# Substitutions in a nanobody against an acyl-CoA thioesterase-like protein

The target was the acyl-CoA thioesterase-like C-terminal domain-containing protein from Brevundimonas sp.

Target sequence, possibly a single domain: MFGRNETDRMGVWMRTADGKPLDEARLAFLLDATFPVYWTMLPAPPAVSATADLRYDFFGPVPEDAAPDGWTYFEFVSRDSHGGWTVEDATAWAQDGRPLAVGRQLRKVLAARAPKS

Starting nanobody (VHH) sequence: QVQLQESGGGTVQPGGSLKLSCSAAPESDFRPLSMGWFRQAPGQEREFVAGIDWKYGITYYADSVKGRFTISRDNAMNAVYLQMNSVKAEDTAVYYCAAIDAGGVVAGRNGFNYWGQGTQVTVSS

Backbone model:
Amino acid sequence: MFGRNETDRMGVWMRTADGKPLDEARLAFLLDATFPVYWTMLPAPPAVSATADLRYDFFGPVPEDAAPDGWTYFEFVSRDSHGGWTVEDATAWAQDGRPLAVGRQLRKVLAARAPKS
Amino acid sequence: QVQLQESGGGTVQPGGSLKLSCSAAPESDFRPLSMGWFRQAPGQEREFVAGIDWKYGITYYADSVKGRFTISRDNAMNAVYLQMNSVKAEDTAVYYCAAIDAGGVVAGRNGFNYWGQGTQVTVSS
């Protein structure tokens, strides 16, 4: 049985705990968050994966009004290949819809270790 | 091995409120990196609802619940809560607690490695 050959997509609102307005440091921090939301978009969690490449591109300074209460919208789009490679694209958006940054992570999804027989 | 246990599920009227709780069993050496809530309605795929990062307190919400649900944590109890306000019929689902703990991350695996059994939330008149 193959997994999905469709693009998986997820949108989430994210905010630092202090609730302060978004700035460049907070945007970088949210992009680097340890909660890999894209895992929720797969038919099943991968057993093991490894990051082969990771890049973020920022569209310049964060406007003062981008997220006054800190809430920033992120869209993750995950594409899976039949060879176990997964690309996750992230886009961060200001509350008014202006793009703030994009990111891409390339991962190799490794098969679970052979079942104990 | 960590076993997560959800509580607080039940029946609630549209527009009402309900609070879900999740924690590990007592005596677990559970040190979460992230915890969150997922839900699954009959005939649908499991979907993300809300999450919280333990180290930095970053909160995450699906668009469908943003502004209505609030995730929070208790660091001393290693517990996570989901306050559900202004509930709608489409919120009816089995709600699952999930966690990533330091043991799983140290082993080089990503994604949620502990799940609860689920608690039913039913929104009905």
């Amino acid at each position: 049985m193959f997994g999905r050959n469709e693009t998986d997509r997820m949108g989430v609102w994210m905010r630092t705990a202090d609730g302060k307005p978004l700035d460049e440091a907070r945007l970088a921090f949210l992009l680097d968050a340890t909660f890999p939301v894209y895992w929720t978009m797969l038919p099943a969690p991968p057993a093991v994966s490894a990051t082969a490449d990771l890049r973020y591109d920022f569209f310049g300074p964060v406007p003062e009004d981008a997220a006054p209460d800190g809430w920033t919208y992120f869209e993750f789009v995950s594409r899976d290949s039949h060879g176990g490679w997964t690309v996750e694209d992230a886009t961060a958006w200001a509350q008014d819809g202006r793009p703030l940054a994009v990111g891409r992570q390339l991962r190799k999804v490794l098969a679970a270790r052979a079942p104990k027989s | 091995q960590v076993q997560l246990q959800e509580s607080g599920g039940g029946t609630v009227q549209p527009g009402g409120s309900l609070k879900l709780s999740c924690s590990a069993a007592p005596e677990s050496d559970f040190r979460p990196l992230s915890m969150g809530w997922f839900r699954q309605a009959p005939g649908q795929e499991r979907e993300f609802v809300a999450g919280i990062d333990w180290k930095y307190g970053i909160t995450y919400y699906a668009d469908s619940v943003k502004g209505r649900f609030t995730i929070s944590r208790d660091n001393a109890m290693n517990a996570v809560y989901l306050q559900m306000n202004s509930v709608k019929a489409e919120d009816t689902a089995v709600y699952y607690c999930a966690a990533i703990d330091a043991g799983g991350v140290v082993a080089g695996r990503n994604g949620f490695n502990y799940w609860g059994q689920g608690t039913q939330v039913t929104v009905s008149s």

All structures and binding effects described here were computed, and none was measured.

## CDR2 tyrosines and the middle of CDR3

In silico, Y to K at position 60 of the binder (numbered sequentially along the chain) lowered affinity for the target. The substitution replaced an aromatic ring in CDR2 with a flexible, positively charged side chain. Neither design could be placed reliably on the target, so no contact explained the difference. The starting sequence remained the template, the best design so far and the basis for the next variant.

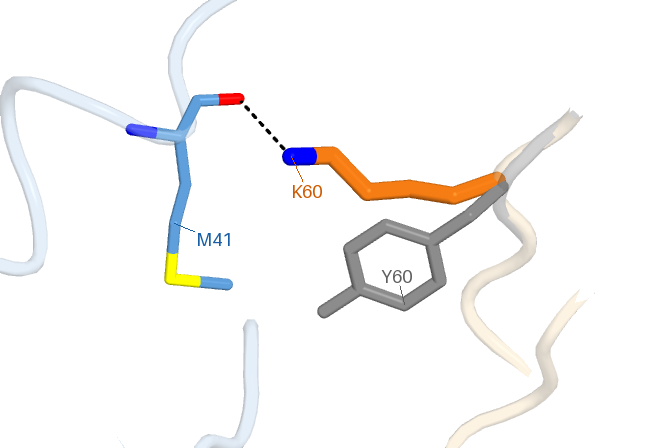
Y to K at position 60, with the old side chain in gray, the new one in orange and target M41 in blue. These views use one predicted model apiece and draw its polar contacts as dashes; the discussion ignores those that don't recur across predictions.

For G to E at position 108, the predicted call was reduced binding. Glutamate added bulk and negative charge to CDR3 while restricting its backbone. Without a dependable binding arrangement before or after, these effects could not be told apart.

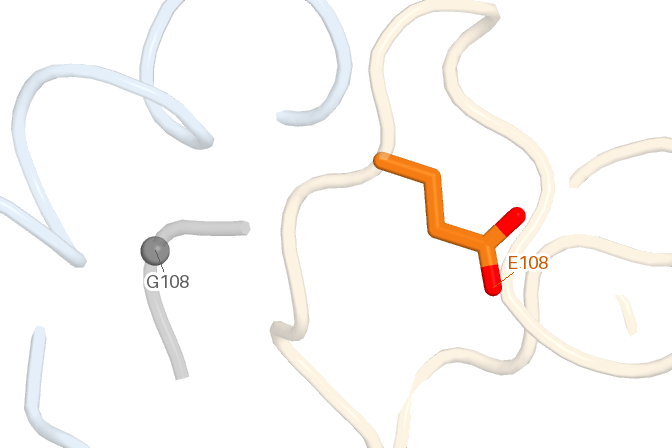
G to E at position 108, with no target residue near enough to draw.

Against the template, Y to R at position 60 was predicted to bind more weakly. The placement was again uncertain. Since lysine and arginine had both fared worse than tyrosine, a reasonable inference was that this position disfavored positive charge or needed the nonpolar surface of the ring.

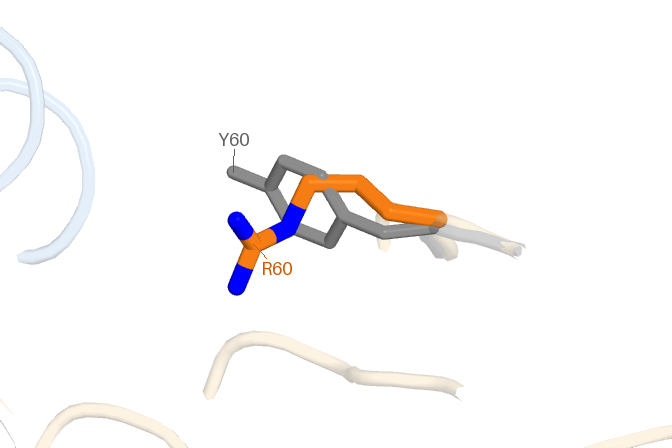
Y to R at position 60, with no target residue in drawing range.

The takeaway for Y to H at position 56 was that predicted binding deteriorated. Histidine offered a smaller, more polar ring at this CDR2 site, but there were no trustworthy contacts to show why that mattered. Y56 was retained.

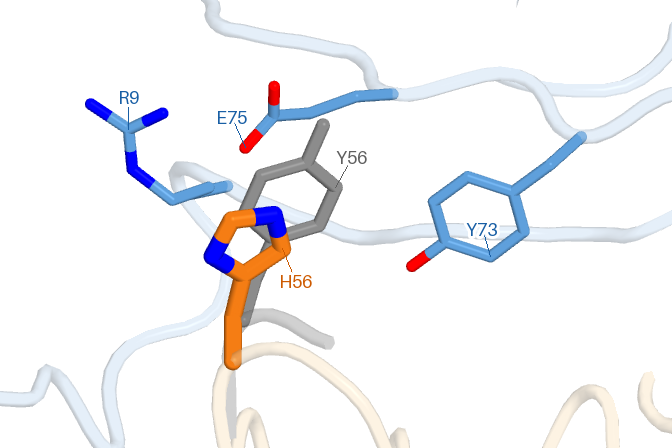
Y to H at position 56, shown with target R9, Y73 and E75.

Modelled engagement of the target intensified with R to G at position 109. The binder now took up a defined position, with G109 just grazing target P46 and A47. Such light contact was unlikely to supply the gain itself. More plausibly, losing the long, charged arginine removed an obstruction or let CDR3 bend into a more suitable shape. This variant became the template.

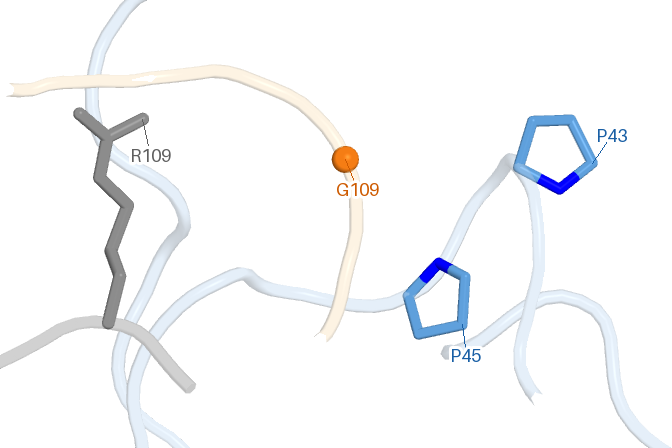
R to G at position 109, shown with target P43 and P45.

## CDR3 and the base of CDR2

In silico, N to D at position 113 left affinity about the same. The asparagine in CDR3 had no consistent partner, whereas the aspartate formed a salt bridge with target R113 as the binder shifted. The attraction may have only repaid the cost of drawing the charged groups out of water. The template kept N113.

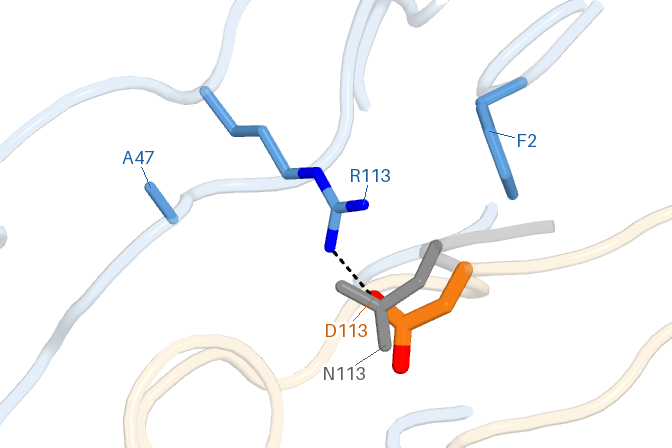
N to D at binder position 113, shown with target F2, A47 and R113.

The prediction for G to F at position 51 was reduced binding. The glycine, at the base of CDR2, had made no persistent contact, and the new ring lay against target V37. The binder also moved: its I100 and F112 both left target W39, and F112 met target T40 instead. The bulky ring apparently gained a local contact at the expense of better packing elsewhere, and it was not kept.

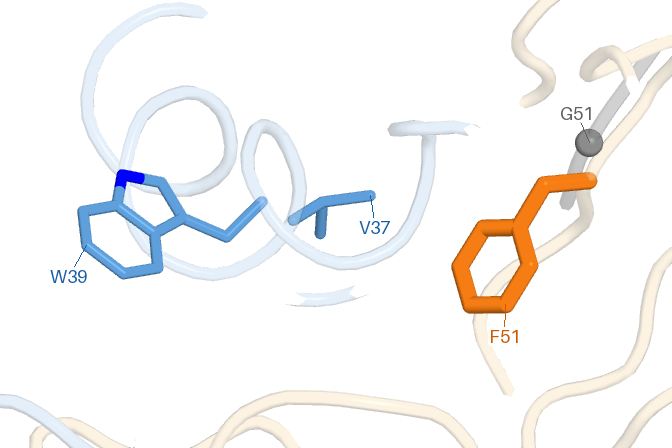
G to F at position 51, shown with target V37 and W39.

Compared with the template, G to V at position 108 gave far weaker predicted binding. G108 had no steady partner on the target, yet with valine there the binder could no longer be placed with confidence. Both a charged and a nonpolar replacement had now done worse, suggesting that the loop needed the small size or backbone freedom of glycine.

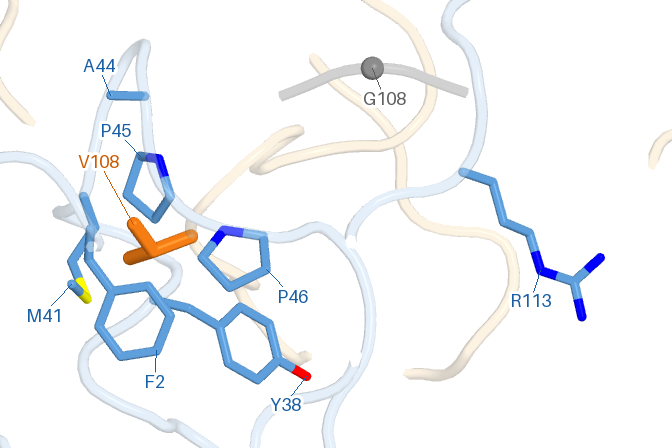
G to V at position 108, shown with target residues including Y38, M41, P45 and P46.

For I to V at position 52, the takeaway was that predicted binding held steady. Neither side chain contacted the target consistently, although the binder shifted and its Y60 came to rest on target P36. Trimming a carbon from this CDR2 residue seemed to be tolerated without benefit, so the template was unchanged.

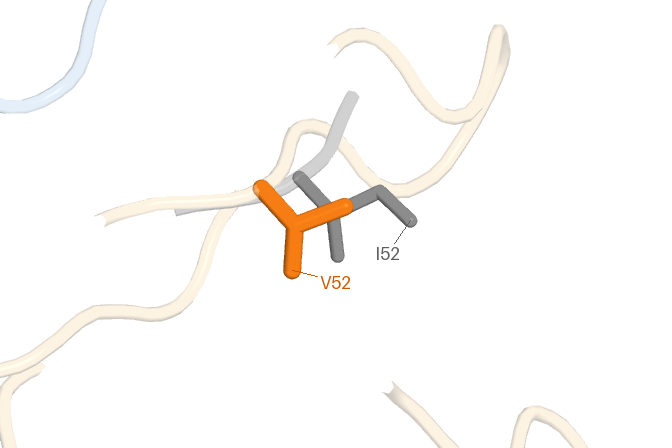
I to V at position 52, with no target residue close enough to appear.

## CDR2 beside the target strand

Computed engagement of the target waned sharply with I to M at position 58. The isoleucine had nestled against F29 and L30 on a target helix, while the methionine variant had no reliable placement. Because both side chains are nonpolar and similar in size, shape was the likely difference. A branched, fairly rigid isoleucine may have fitted this patch in a way that a longer, flexible chain could not. I58 stayed.

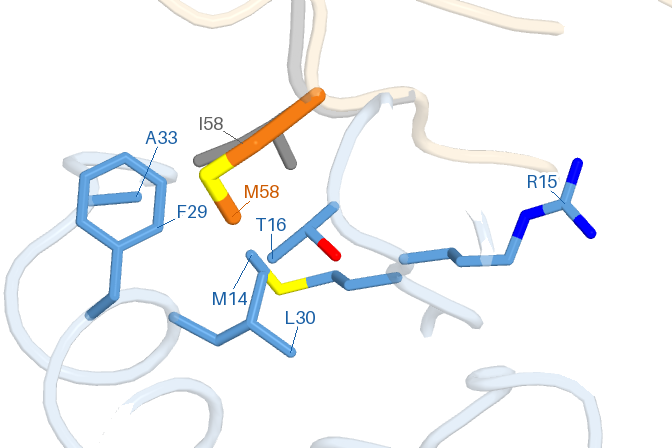
I to M at position 58, shown with target M14, R15, T16, F29, L30 and A33.

In silico, T to I at position 59 raised affinity by a large margin. The threonine had formed a backbone-to-backbone hydrogen bond with R15 on a target strand. Isoleucine preserved that bond and added packing against target W71, while the binder shifted and its I100 lost contact with target W39.

Both side chains branch at the beta carbon, which suits an extended backbone, but isoleucine presents hydrocarbon where threonine has a hydroxyl. Covering the tryptophan with that nonpolar surface probably accounted for the gain. The variant, carrying G109 and I59, became the template.

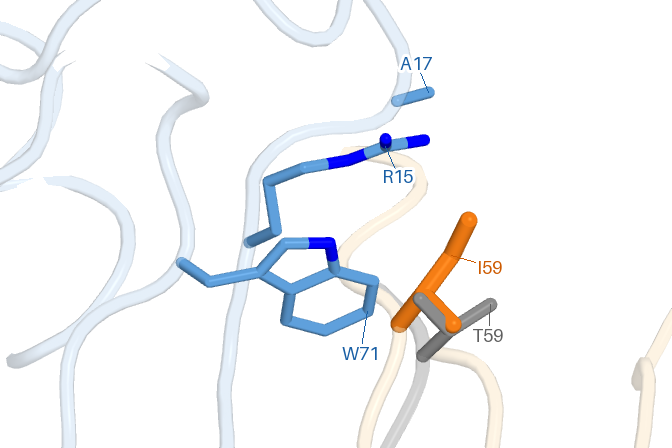
T to I at position 59, shown with target R15, A17 and W71.

## The CDR3 edge and the CDR2 strand

The predicted call on N to G at position 110 was no real change in binding. The asparagine had only brushed target T34, P36, S49 and R107, and glycine kept no regular contact there. Elsewhere, binder I100 returned to target W39. The light contacts were perhaps worth little, or their loss was offset, and the substitution was not carried forward.

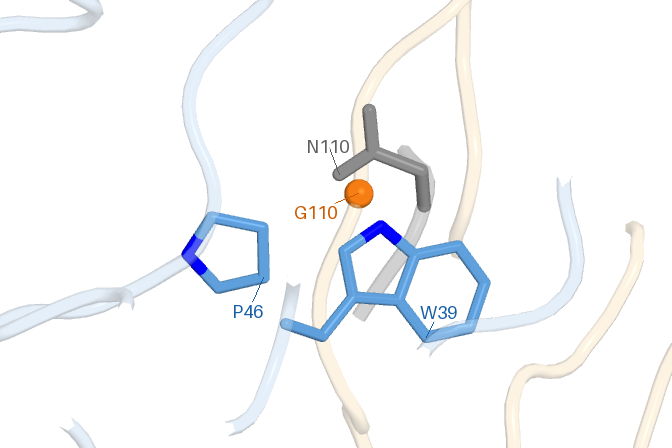
N to G at position 110, shown with target W39 and P46.

Set against the template, V to S at position 105 was predicted to be about equivalent. Neither residue held a contact with the target, which probably explained why this CDR3 site accepted both nonpolar and polar side chains. Binder Y60 picked up packing on target P36 without evident benefit, and V105 stayed.

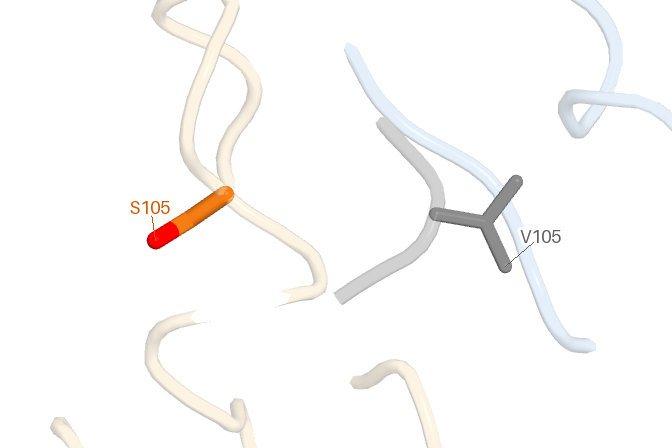
V to S at position 105, with no target residue near enough to show.

The takeaway for I to V at position 59 was that modelled binding stayed roughly level. Like isoleucine, valine made the backbone hydrogen bond to target R15 and lay against W71, and it also packed against R15. As the binder shifted, its I58 reached target T16 and its A98 and I100 reached target W39, while its Y60 left target V12. Either nonpolar, beta-branched residue thus seemed able to serve here. The template kept I59.

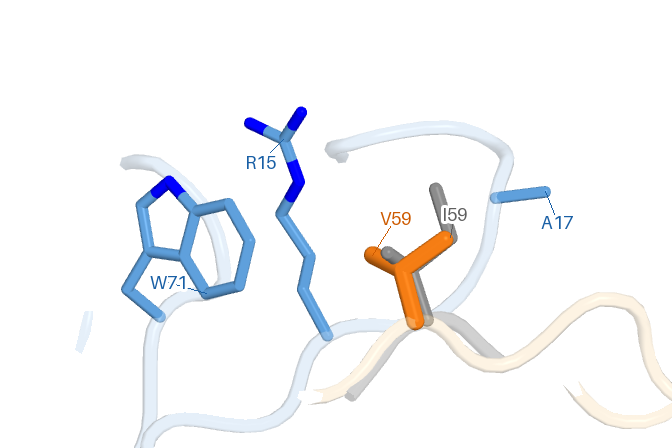
I to V at position 59, shown with target R15, A17 and W71.

Predicted engagement of the target persisted essentially unchanged with N to W at position 110. In place of the glancing contacts of asparagine, the large ring spread over target V48, S49, A50, K108 and L110. The binder moved, bringing its F48 and Y60 onto target P36 and its A98 onto target W39. The contacts did not explain why so much extra packing brought no advantage, and the variant was set aside.

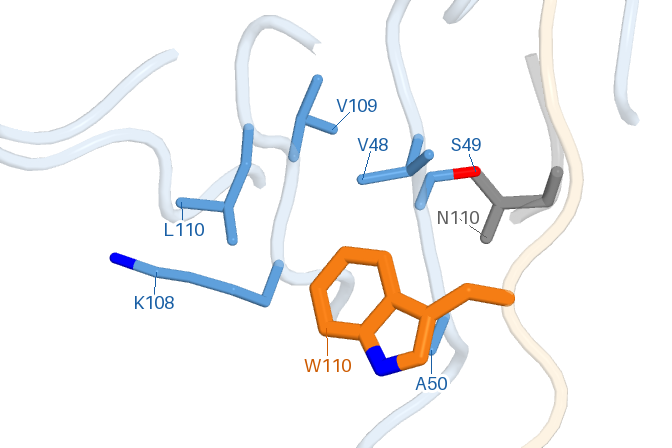
N to W at binder position 110, shown with target V48, S49, A50, K108, V109 and L110.

In silico, N to L at position 110 did not appreciably alter affinity. Leucine exchanged the faint contacts of asparagine for packing against target V48, A50 and L110. Binder A98 and I100 gained contact with target W39, and binder Y60 lost target V12. With glycine, tryptophan and leucine all about level with asparagine, side-chain size and polarity appeared to matter little here. N110 remained in the template.

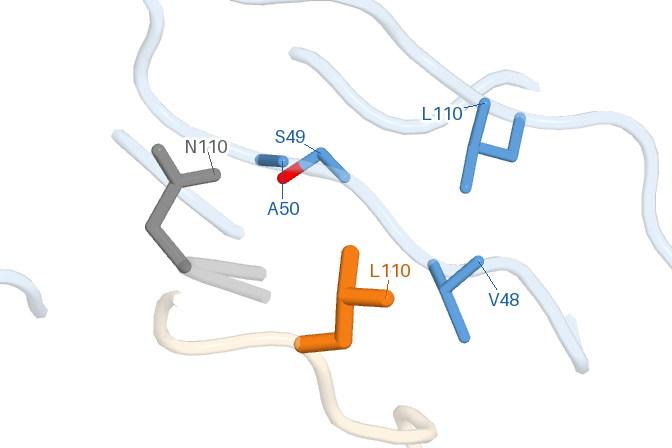
N to L at binder position 110, shown with target V48, S49, A50 and L110.

For Y to I at position 60, the predicted call was enhanced binding. Tyrosine had rested on target V12, M14, A33 and F35, and isoleucine kept all of these except A33. In CDR3, A98 and I100 gained packing against target W39, and F112 against target V48.

A more compact hydrophobic residue may have fitted the patch while letting CDR3 settle closer. A preference for nonpolar side chains would also agree with the earlier lysine and arginine results, although those came from a template with no reliable placement. This substitution was kept.

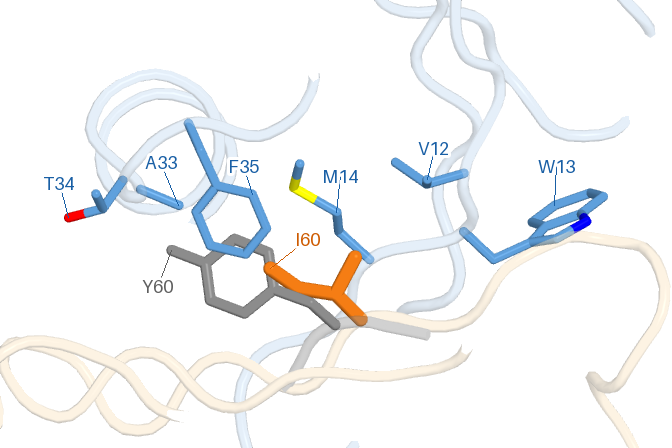
Y to I at position 60, shown with target V12, W13, M14, A33, T34 and F35.

## The whole interface

The best design overall combined R to G at position 109, T to I at position 59 and Y to I at position 60. It was predicted to bind far better than the starting nanobody, and its interface was modelled with confidence.

Final sequence: QVQLQESGGGTVQPGGSLKLSCSAAPESDFRPLSMGWFRQAPGQEREFVAGIDWKYGIIIYADSVKGRFTISRDNAMNAVYLQMNSVKAEDTAVYYCAAIDAGGVVAGGNGFNYWGQGTQVTVSS

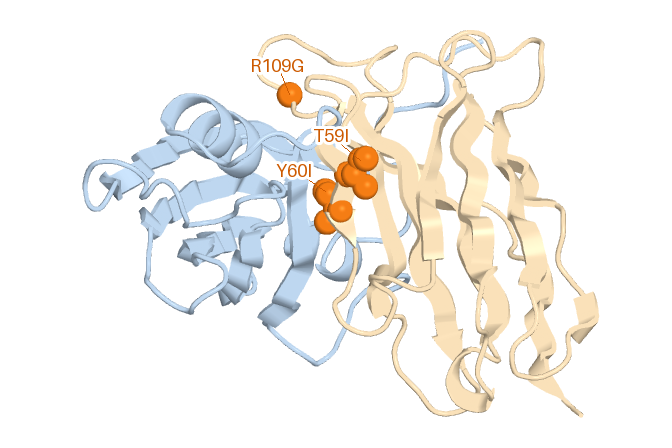
The whole final complex, with the target in pale blue, the binder in pale orange and the side chains that differ from the start as orange spheres.

The predictions favored a binder that ran an extended stretch of backbone alongside the target, with binder G57, I59 and Y61 hydrogen bonding to the backbone of target A17, R15 and W13, respectively. Branched hydrophobic side chains did best along this stretch. Position 58 favored isoleucine against target F29 and L30, position 59 took isoleucine or valine against W71, and position 60 favored isoleucine against V12, M14 and F35. Nearby, target D32 formed a salt bridge with binder K55 and a hydrogen bond with binder Y56.

The framework and CDR3 widened the modelled interface. Binder F48 lay on target M10, V12 and F35, binder F38, A98 and I100 gathered around target W39, and binder residues 112 to 115 covered the target from P45 to V48. Most of these positions were never varied, so their individual worth remained untested. Within CDR3, the predictions favored glycine at 108 and 109, probably for room or loop shape. Positions 105, 110 and 113 tolerated the substitutions tried, but neither added packing at 110 nor a salt bridge at 113 improved predicted binding.

The predictions argued against positive charge at 60 or 109, glutamate or valine at 108, a bulky ring at 51, histidine at 56 and methionine at 58. Above all, they favored compact, branched, nonpolar side chains at positions 58 to 60, together with a pair of glycines in the middle of CDR3.